Scientist: The target is a bacterial PPC domain-containing protein: MEYKRFGQKIILRLNPGEEVTECIREVCRTEKVALGEVSGLGAACEVELGVFDTTQKKYYGKSFKGIYEIASLTGNITQQGENPYLHLHMVIGNPLDGECHGGHLNRAVISATAEIFITVIDGTAGRRMSETIGLNLIEFPQA

The starting design is an 87-residue minibinder: GRYELMVRLASPDLSDAERLELLRQLAPELEAYIRRTGNKAAVERFRRAVKAGDADAAFQIMSQYDPYGFPQELRQADKDGDFSLFQ

In silico complex, binder last:
Amino acid sequence: MEYKRFGQKIILRLNPGEEVTECIREVCRTEKVALGEVSGLGAACEVELGVFDTTQKKYYGKSFKGIYEIASLTGNITQQGENPYLHLHMVIGNPLDGECHGGHLNRAVISATAEIFITVIDGTAGRRMSETIGLNLIEFPQA
Amino acid sequence: GRYELMVRLASPDLSDAERLELLRQLAPELEAYIRRTGNKAAVERFRRAVKAGDADAAFQIMSQYDPYGFPQELRQADKDGDFSLFQ
């Protein structure tokens, strides 16, 4: 992976075999990103996506192996305790066979390249478990 | 590694018995994660569900606490060979 910071923007270029979430976490650690937005695109060969069933409050996942374009990578970076907390979604597709899959991103291995922009926001936001909704929600700091 | 157990556990195609077995294997890491993120009551509910053989309840608790954060930390621990965050 190579990356460079341009003010409040950080641009990542991932290599074949690298994993999207690991690379983003490493940059967040090195650059001390406490709060930010993520967008990107690229090509992947292994992707693990999931969905939260809001009726049953159960999270299910599936693994996809093949030839995929990363049509959308979007999400945010917040803090849980002292650690970065990634909340990322991805859409992958292959127009040759009509595959299209979207969901919460657990893991994506790059097959050619990925180009990822992180927009750093001054400030912090945490995470707090909501038993009513069943998810770990953004928690805003007190004034 | 331990992360691969998590991937299998989240599959929609598992039987209750298969899911419960995987939940038992990951229970130490899950309990430590839930405890560190601040909910001791959820740890006790998870333990009780696993002991009772209630795969549905145990999986629901795992899914709430926390399907995004826990897999990220577990995979990092596998990569580094360092599970200290789960102790």
């Amino acid at each position: 992976m190579e990356y460079k910071r341009f003010g409040q923007k950080i641009i990542l270029r991932l290599n074949p075999g690298e994993e999207v979430t690991e690379c983003i976490r490493e940059v967040c650690r090195t650059e001390k990103v406490a709060l930010g937005e993520v967008s990107g695109l690229g090509a992947a060969c292994e992707v693990e996506l999931g969905v939260f069933d809001t009726t049953q409050k159960k999270y299910y996942g599936k693994s996809f192996k093949g030839i995929y374009e990363i049509a959308s990578l979007t999400g945010n970076i917040t803090q849980q305790g002292e650690n970065p907390y990634l909340h990322l979604h991805m859409v992958i597709g292959n127009p040759l066979d009509g595959e299209c899959h979207g969901g919460h991103l657990n893991r994506a291995v790059i097959s050619a390249t990925a180009e990822i922009f992180i927009t750093v926001i001054d400030g912090t936001a945490g995470r707090r478990m909501s038993e009513t909704i069943g998810l770990n929600l953004i928690e805003f700091p007190q004034a | 590694g331990r992360y691969e157990l998590m991937v299998r556990l989240a599959s929609p195609d598992l039987s209750d018995a298969e899911r419960l077995e995987l939940l038992r294997q990951l229970a130490p890491e899950l309990e430590a994660y839930i405890r560190r993120t601040g909910n001791k009551a959820a740890v006790e509910r998870f333990r009780r569900a696993v002991k009772a053989g209630d795969a549905d309840a145990a999986f629901q608790i795992m899914s709430q606490y926390d399907p995004y954060g826990f897999p990220q930390e577990l995979r990092q621990a596998d990569k580094d060979g360092d599970f200290s965050l789960f102790q």

How does it sit?

Colleague: All structures and outcomes here are computed predictions, not measurements. Binder helix 1 lies against target E48 and G61, and helix 4 follows the target strand from K57 to Y60. The next loop reaches target Y85, M129, E131 and N136, while helix 5 runs from target Y59 and H104 to the target helix bearing E22 and R25.

Scientist: Take that design as the template. What about V7R/P12S/F83A? Binder V7 grazes target E48 and S63, P12 rests on target Y60 and K62, and F83 has no steady partner.

Colleague: This candidate ranks far lower. It has no reliable placement on the target, so contacts cannot tell us which swap matters.

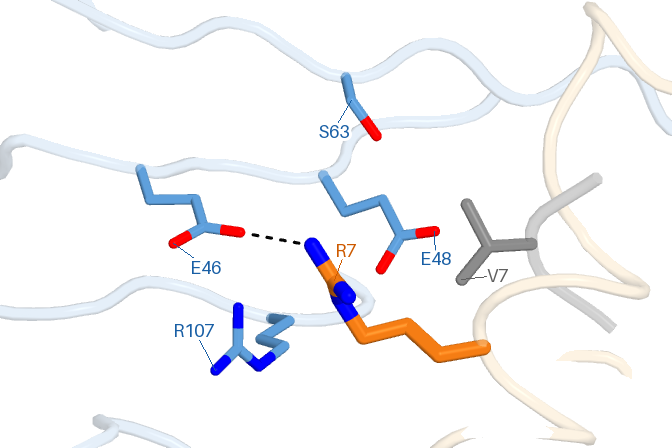
V7R near target E48 and S63, with the old side chain gray, the new one orange and target residues blue. Here and below, any dashes link polar atoms that lie close in one sampled model; the text follows the consensus of the predictions, so the two can differ.

Scientist: And R19L/T37D/F59M/Q64W? Binder R19 and T37 skim target Y60 and Q80, respectively. F59 covers target K58 and Y60, and Q64 meets target K57, M129 and G134.

Colleague: That is computed to be unfavorable. Binder M59 keeps only target K58, W64 makes glancing contact, and the salt bridge from binder D56 disappears. Helix 4 probably fits less snugly.

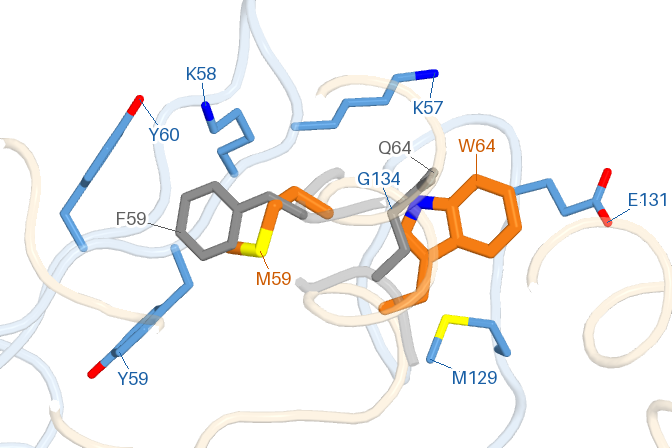
Q64W and F59M with target K57, K58, Y60 and M129.

Scientist: How does F59G/Q64G/Y65W/Y68D fare? Besides those helix 4 positions, it changes Y65, which touches target M129 and hydrogen-bonds to target E131, and Y68, nestled among target Y59, Y85, H87 and H104.

Colleague: It is predicted to destabilize the complex greatly. Binder D68 hydrogen-bonds to target H104, but W65 hardly engages and both glycines lose contact. Glycine may also loosen the helix.

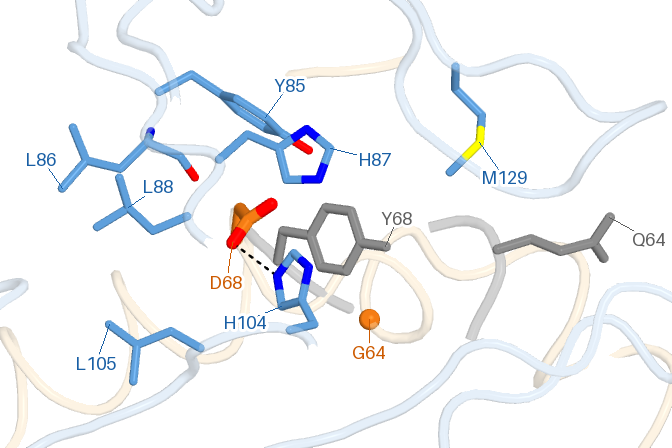
Y68D and Q64G with target Y85, H87, H104 and M129.

Scientist: What about P12A/D56E? The proline lies on target Y60 and K62, and the aspartate pairs with target K58.

Colleague: It ranks lower. Binder E56 keeps the salt bridge, while A12 loses target K62. That lost packing, or a floppier loop without proline, could be responsible.

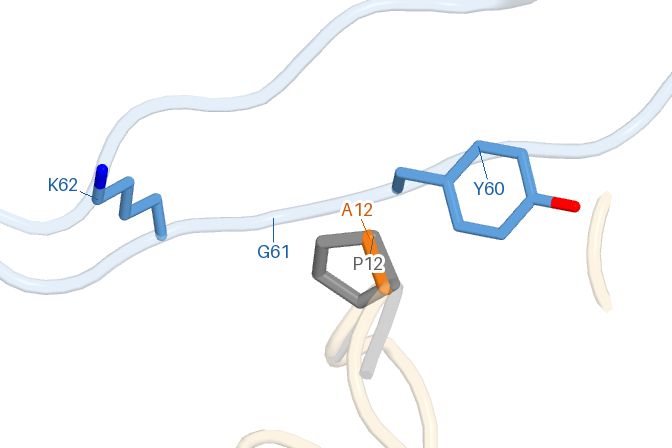
P12A beside target Y60, G61 and K62.

Scientist: Consider D66L/R75I. Binder D66 hydrogen-bonds to target Y85 and N136. R75 forms salt bridges with target E19 and E22, bonds to target T21 and the N106 backbone, and presses against target R107.

Colleague: The pair is predicted to be very harmful, and its position becomes uncertain. Neither hydrophobic replacement can make those polar bonds, which may explain it.

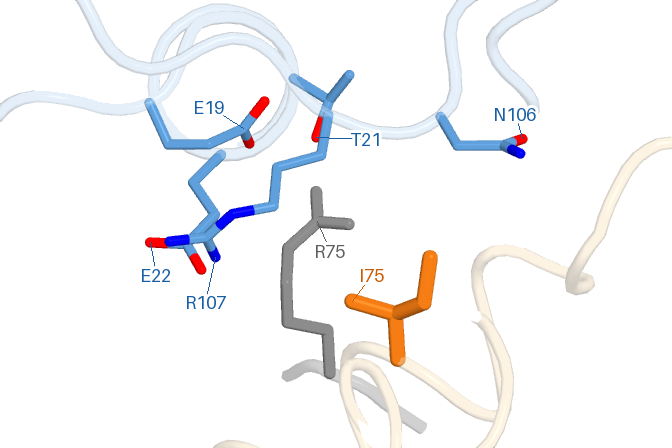
R75I among target E19, T21, E22 and R107.

Scientist: And Y3W/Y65F? Binder Y3 leans on target E48 and R107 and hydrogen-bonds to the glutamate, as Y65 does to target E131.

Colleague: It ranks much lower, with no dependable arrangement. Both swaps remove a hydroxyl facing a carboxylate, a plausible cost.

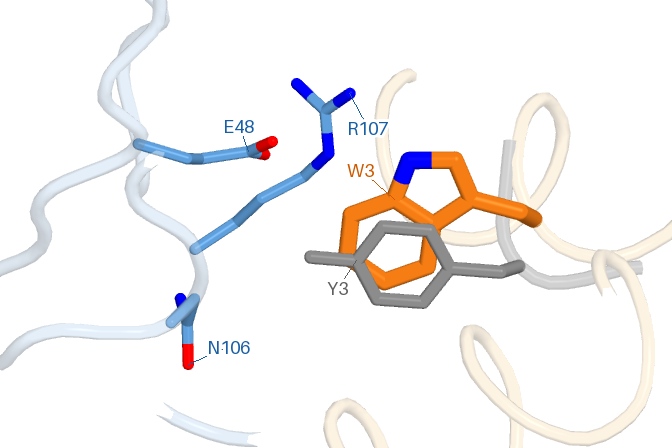
Y3W near target E48, N106 and R107.

Scientist: What of A10G/S11E/Q60D/Q76N? Binder A10 bonds backbone to backbone with target G61, and Q60 contacts target K57 and bonds to the target's Q56 backbone. S11 brushes target Y60 and G61, and Q76 brushes target R29.

Colleague: This is computed to be strongly unfavorable. No clear binding mode emerges, so the cause stays open.

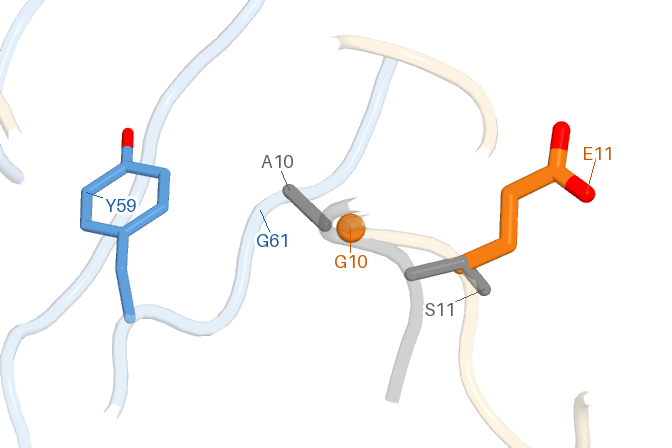
A10G and S11E beside target Y59 and G61.

Scientist: How about D66A/Y68Q? That changes the aspartate bonded to target Y85 and N136, and the tyrosine among the target's rings.

Colleague: It is predicted to stabilize the complex and becomes the template. Binder A66 has no lasting contact, while Q68 lies against target H104 and hydrogen-bonds to the target's L105 backbone. A flexible amide may suit this partly polar site better than a bulky ring, though neither swap is tested alone.

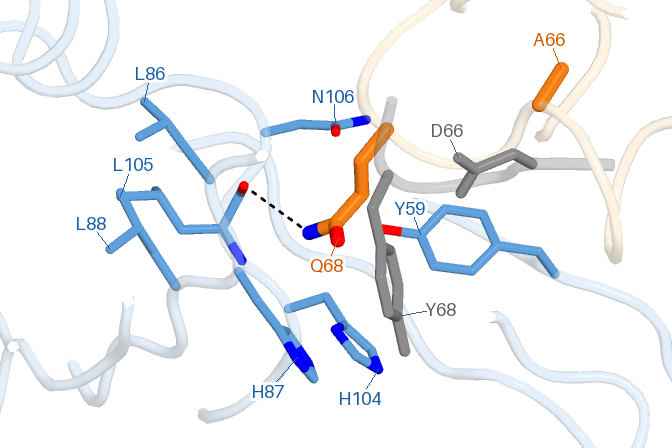
Y68Q and D66A with target Y59, H104 and L105.

Scientist: And V7N/A10S/A66D/P71V? Binder V7 only skims target E48 and S63, A10 holds the backbone of target G61, A66 is free, and P71 grazes target N106.

Colleague: This ranks higher, and all four swaps carry forward. Binder N7 meets target E48 and hydrogen-bonds to target S63. S10 keeps the backbone bond and adds target Y60, the restored D66 regains its bonds, and V71 settles against target N106. Turning marginal contacts into real ones probably helps.

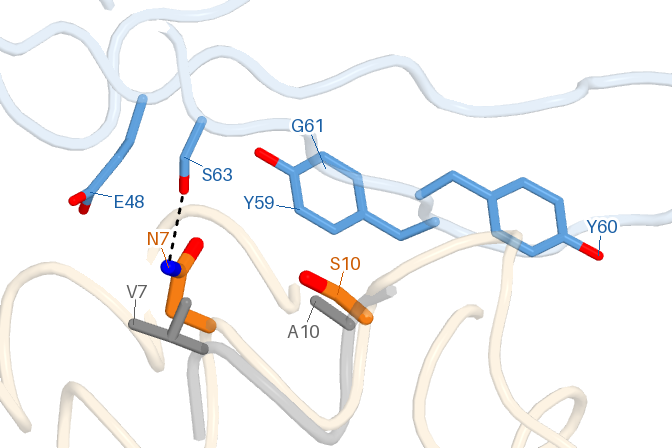
A10S and V7N with target E48, Y60, G61 and S63.

Scientist: What about N7R/P12W/Q64T? Binder N7 has those new contacts, P12 still covers target Y60 and K62, and Q64 rests on target K57.

Colleague: It is predicted to be markedly harmful. Binder R7 keeps the asparagine's partners, but W12 loses target K62 and T64 scarcely reaches the surface. Poorer packing at those two positions is a likely contributor.

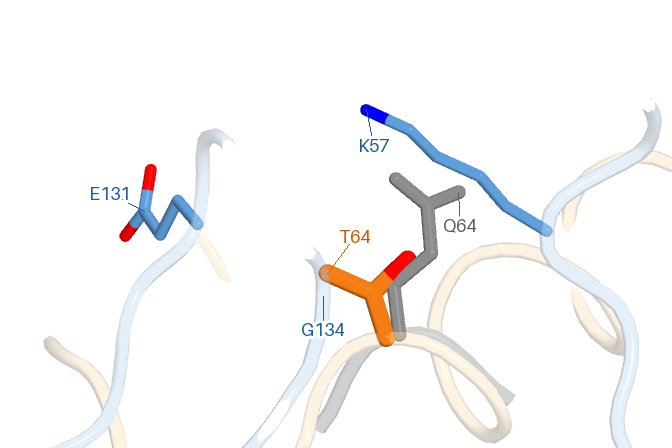
Q64T near target K57, E131 and G134.

Scientist: Consider T37I/K51R/R75Q. Binder T37 now touches target M129, K51 has no regular partner, and R75 pairs with target E19 and E22 beside target R107.

Colleague: The set is computed to be favorable, making this the template. Binder Q75 hydrogen-bonds to target R25 and the target's N106 backbone, while I37 and R51 contribute little or no contact. Relieving repulsion from target R107 may outweigh the lost salt bridges, although the swaps cannot be separated.

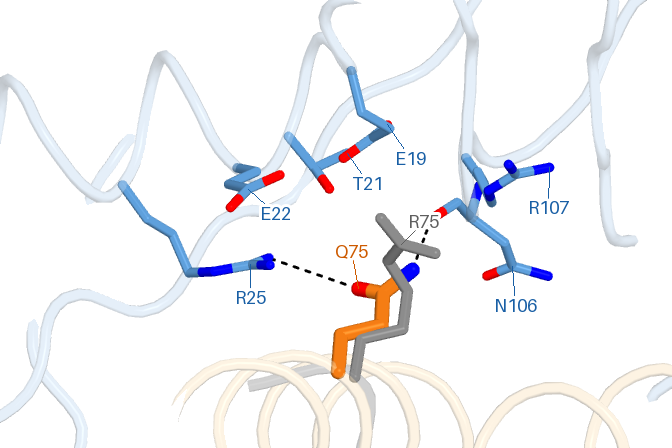
R75Q among target E22, R25, N106 and R107.

Scientist: And Q60V/Q72S? These glutamines hydrogen-bond to the backbones of target Q56 and L86, respectively.

Colleague: That candidate ranks far lower and cannot be placed reliably. Valine has no side-chain hydrogen bond to offer, and serine may be too short.

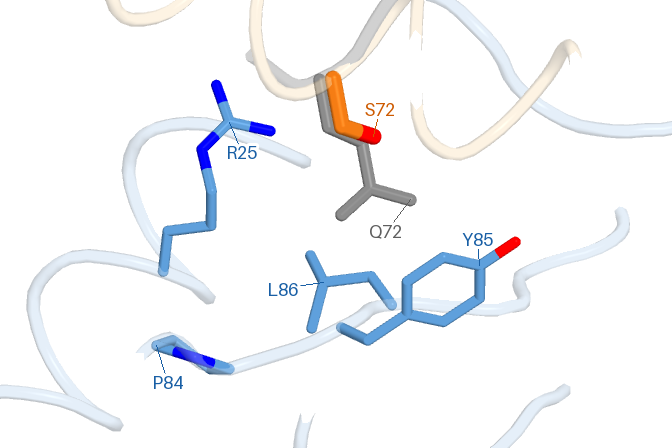
Q72S laid onto the earlier design's pose, near target R25 and L86.

Scientist: What of S63E/Y65F/Q72L/Q76H? Binder S63 fits against target K58 and Y59, bonding to the latter's backbone. Y65 bonds to target E131, Q72 to target L86, and Q76 skims target R25 and R29.

Colleague: It is predicted to destabilize the complex severely, leaving the geometry unresolved. Lost hydrogen bonds and crowding at binder position 63 are both possible causes.

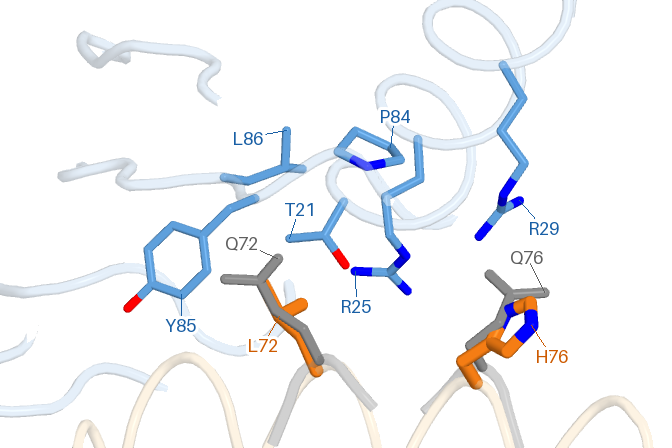
Q72L and Q76H laid onto the earlier design's pose, near target R25, R29 and L86.

Scientist: How about S63T/D66V, at the serine bonded to target Y59 and the aspartate bonded to target Y85 and N136?

Colleague: This is computed to be highly unfavorable, with no trustworthy placement. Since an improved candidate carries alanine at binder position 66, losing the aspartate's bonds may not be the whole explanation. Branched side chains might fit poorly at either site.

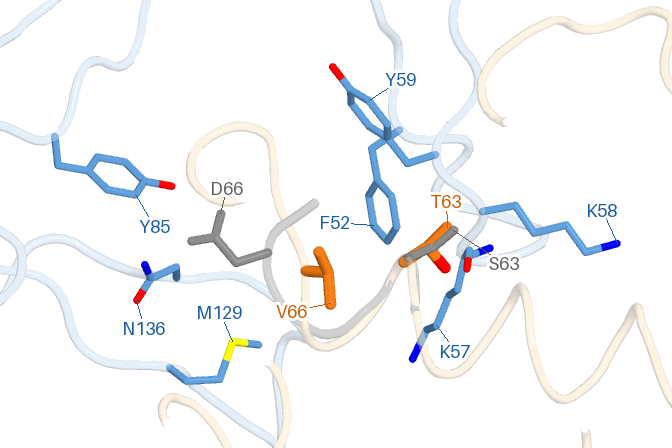
S63T and D66V laid onto the earlier design's pose, near target Y59, Y85 and N136.

Scientist: And S10K/Y33G/V71F/Q75N? Binder S10 adjoins target Y60 and G61, Y33 hydrogen-bonds to target Q80, V71 touches target N106, and Q75 links target R25 and N106.

Colleague: It ranks much lower, and how it sits is unclear. Added bulk or lost bonds could each contribute.

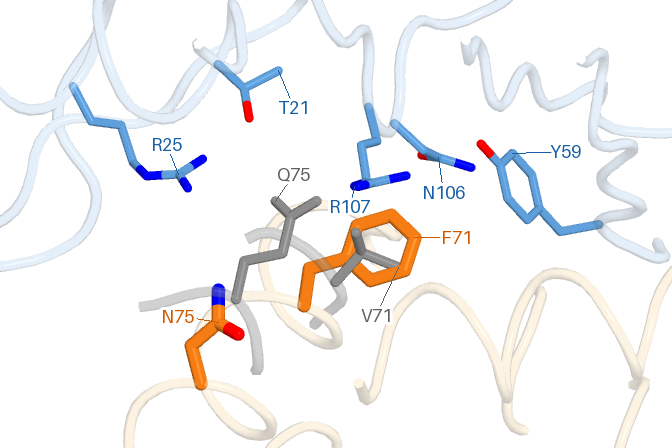
Q75N and V71F laid onto the earlier design's pose, near target R25 and N106.

Scientist: What about Y3N/L85H? Binder Y3 lies across target E48 and R107, while L85 just brushes target N83.

Colleague: The pair is predicted to be harmful. Binder H85 stays marginal, whereas N3 loses target E48 and hardly reaches target R107. Binder K79 also loses its salt bridge to target E22. Asparagine probably lacks tyrosine's reach.

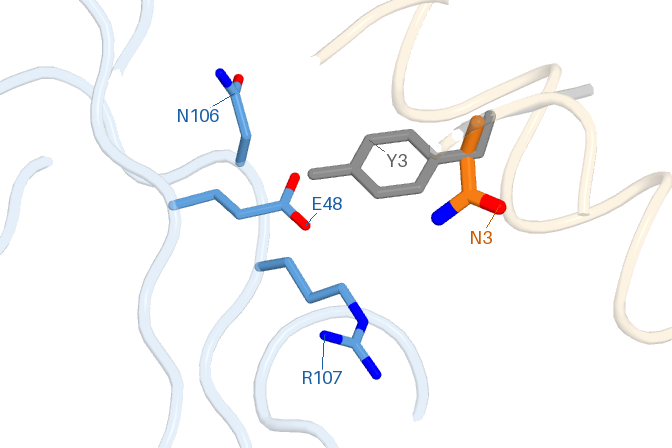
Y3N near target E48, N106 and R107.

Scientist: Consider Y3F/Q68R/E73R. Binder Y3 bonds to target E48, Q68 now touches target Y59 and bonds to target H104, and E73 grazes target Q80.

Colleague: That is computed to be very unfavorable, without a settled orientation. Phenylalanine lacks the hydroxyl, and arginine may be too long for binder position 68.

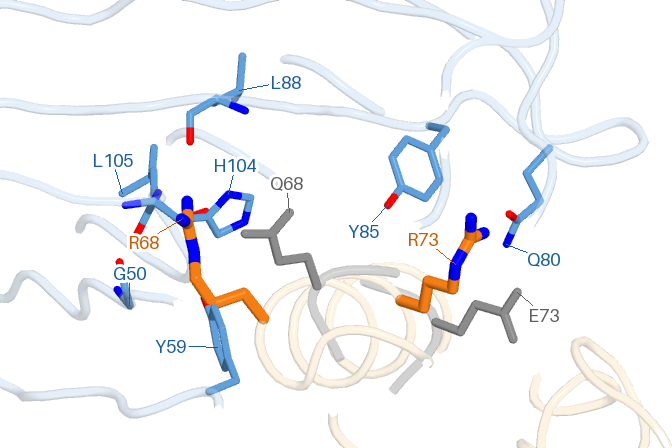
Q68R and E73R laid onto the earlier design's pose, near target Y59, Q80 and H104.

Scientist: And Y3M/F59S/Q60N/Q68T? Binder Y3 and Q68 have those same partners, F59 covers target K58 and Y60, and Q60 holds target Q56 and K57.

Colleague: It ranks far lower. Binder T68 keeps a bond to target H104 and N60 shifts to target K58, but M3 and S59 disengage, and N7 loses its contacts. Removing both aromatic rings likely loosens the hold on the target's strands.

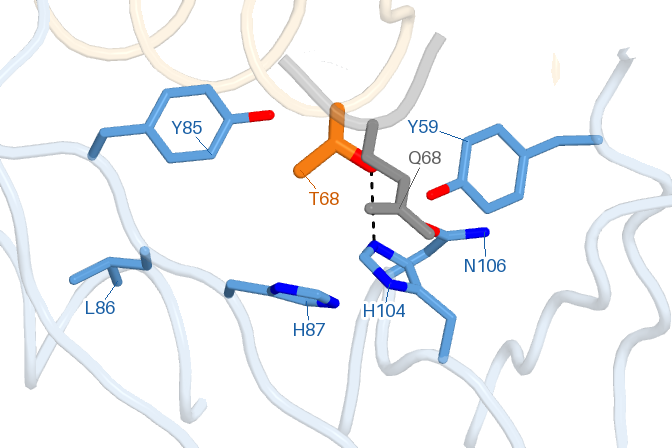
Q68T among target Y59, Y85, H87 and H104.

Scientist: What of Y33M/Q68F/G69F? Binder Y33 bonds to target Q80, Q68 to target H104, and G69 lightly touches target Y85.

Colleague: It is predicted to destabilize the complex sharply. No reliable placement results, though adjacent phenylalanines might crowd the site.

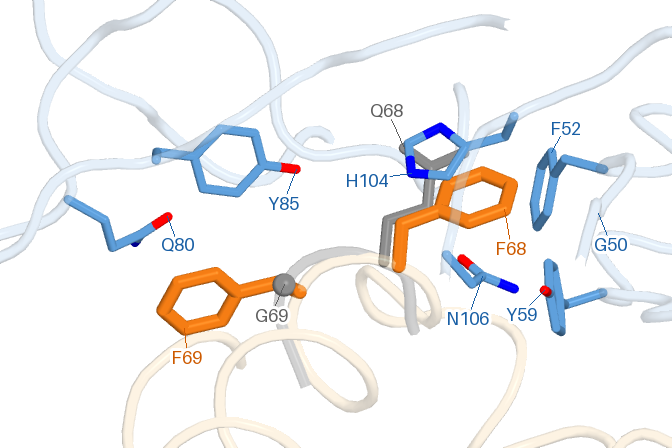
Q68F and G69F laid onto the earlier design's pose, near target Y59, Y85 and H104.

Scientist: Which design is best overall?

Colleague: The template carrying V7N/A10S/T37I/K51R/Y68Q/P71V/R75Q. It ranks far higher than the start, and its interface is predicted with confidence.

Its sequence is: GRYELMNRLSSPDLSDAERLELLRQLAPELEAYIRRIGNKAAVERFRRAVRAGDADAAFQIMSQYDPQGFVQELQQADKDGDFSLFQ

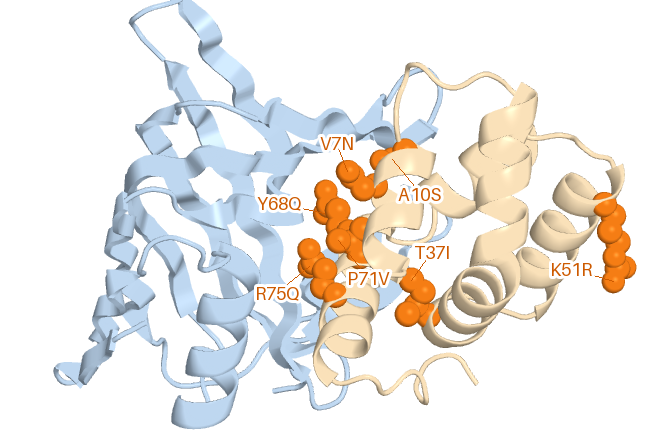
The final complex, with the target pale blue, the binder pale orange and side chains that differ from the start as orange spheres.

Scientist: So what does this target want from a binder?

Colleague: Because swaps come in groups, individual preferences are inferences. Along the target's strands, the predictions favor ring-shaped side chains: binder Y3 on target E48 and R107, and binder P12 and F59 on target Y60. Around them, they favor polar residues of suitable length, with binder N7, S10 and S63 close in, Q60 and Q64 reaching target K57, and D56 pairing with target K58.

Further along, they favor keeping binder Y65 bonded to target E131, and D66 to target Y85 and N136, although alanine is tolerated at 66 in one combination. Helix 5 does best with valine at 71 and neutral glutamines at 68, 72 and 75, which bond to target H104, L86, and R25 with N106, respectively.

The predictions argue against shrinking the binder's aromatic anchors, removing the hydroxyls of Y3 and Y65, enlarging S63, or placing bulky residues at 68 and 69. They also suggest caution with positive charge beside target R107, even where salt bridges are available.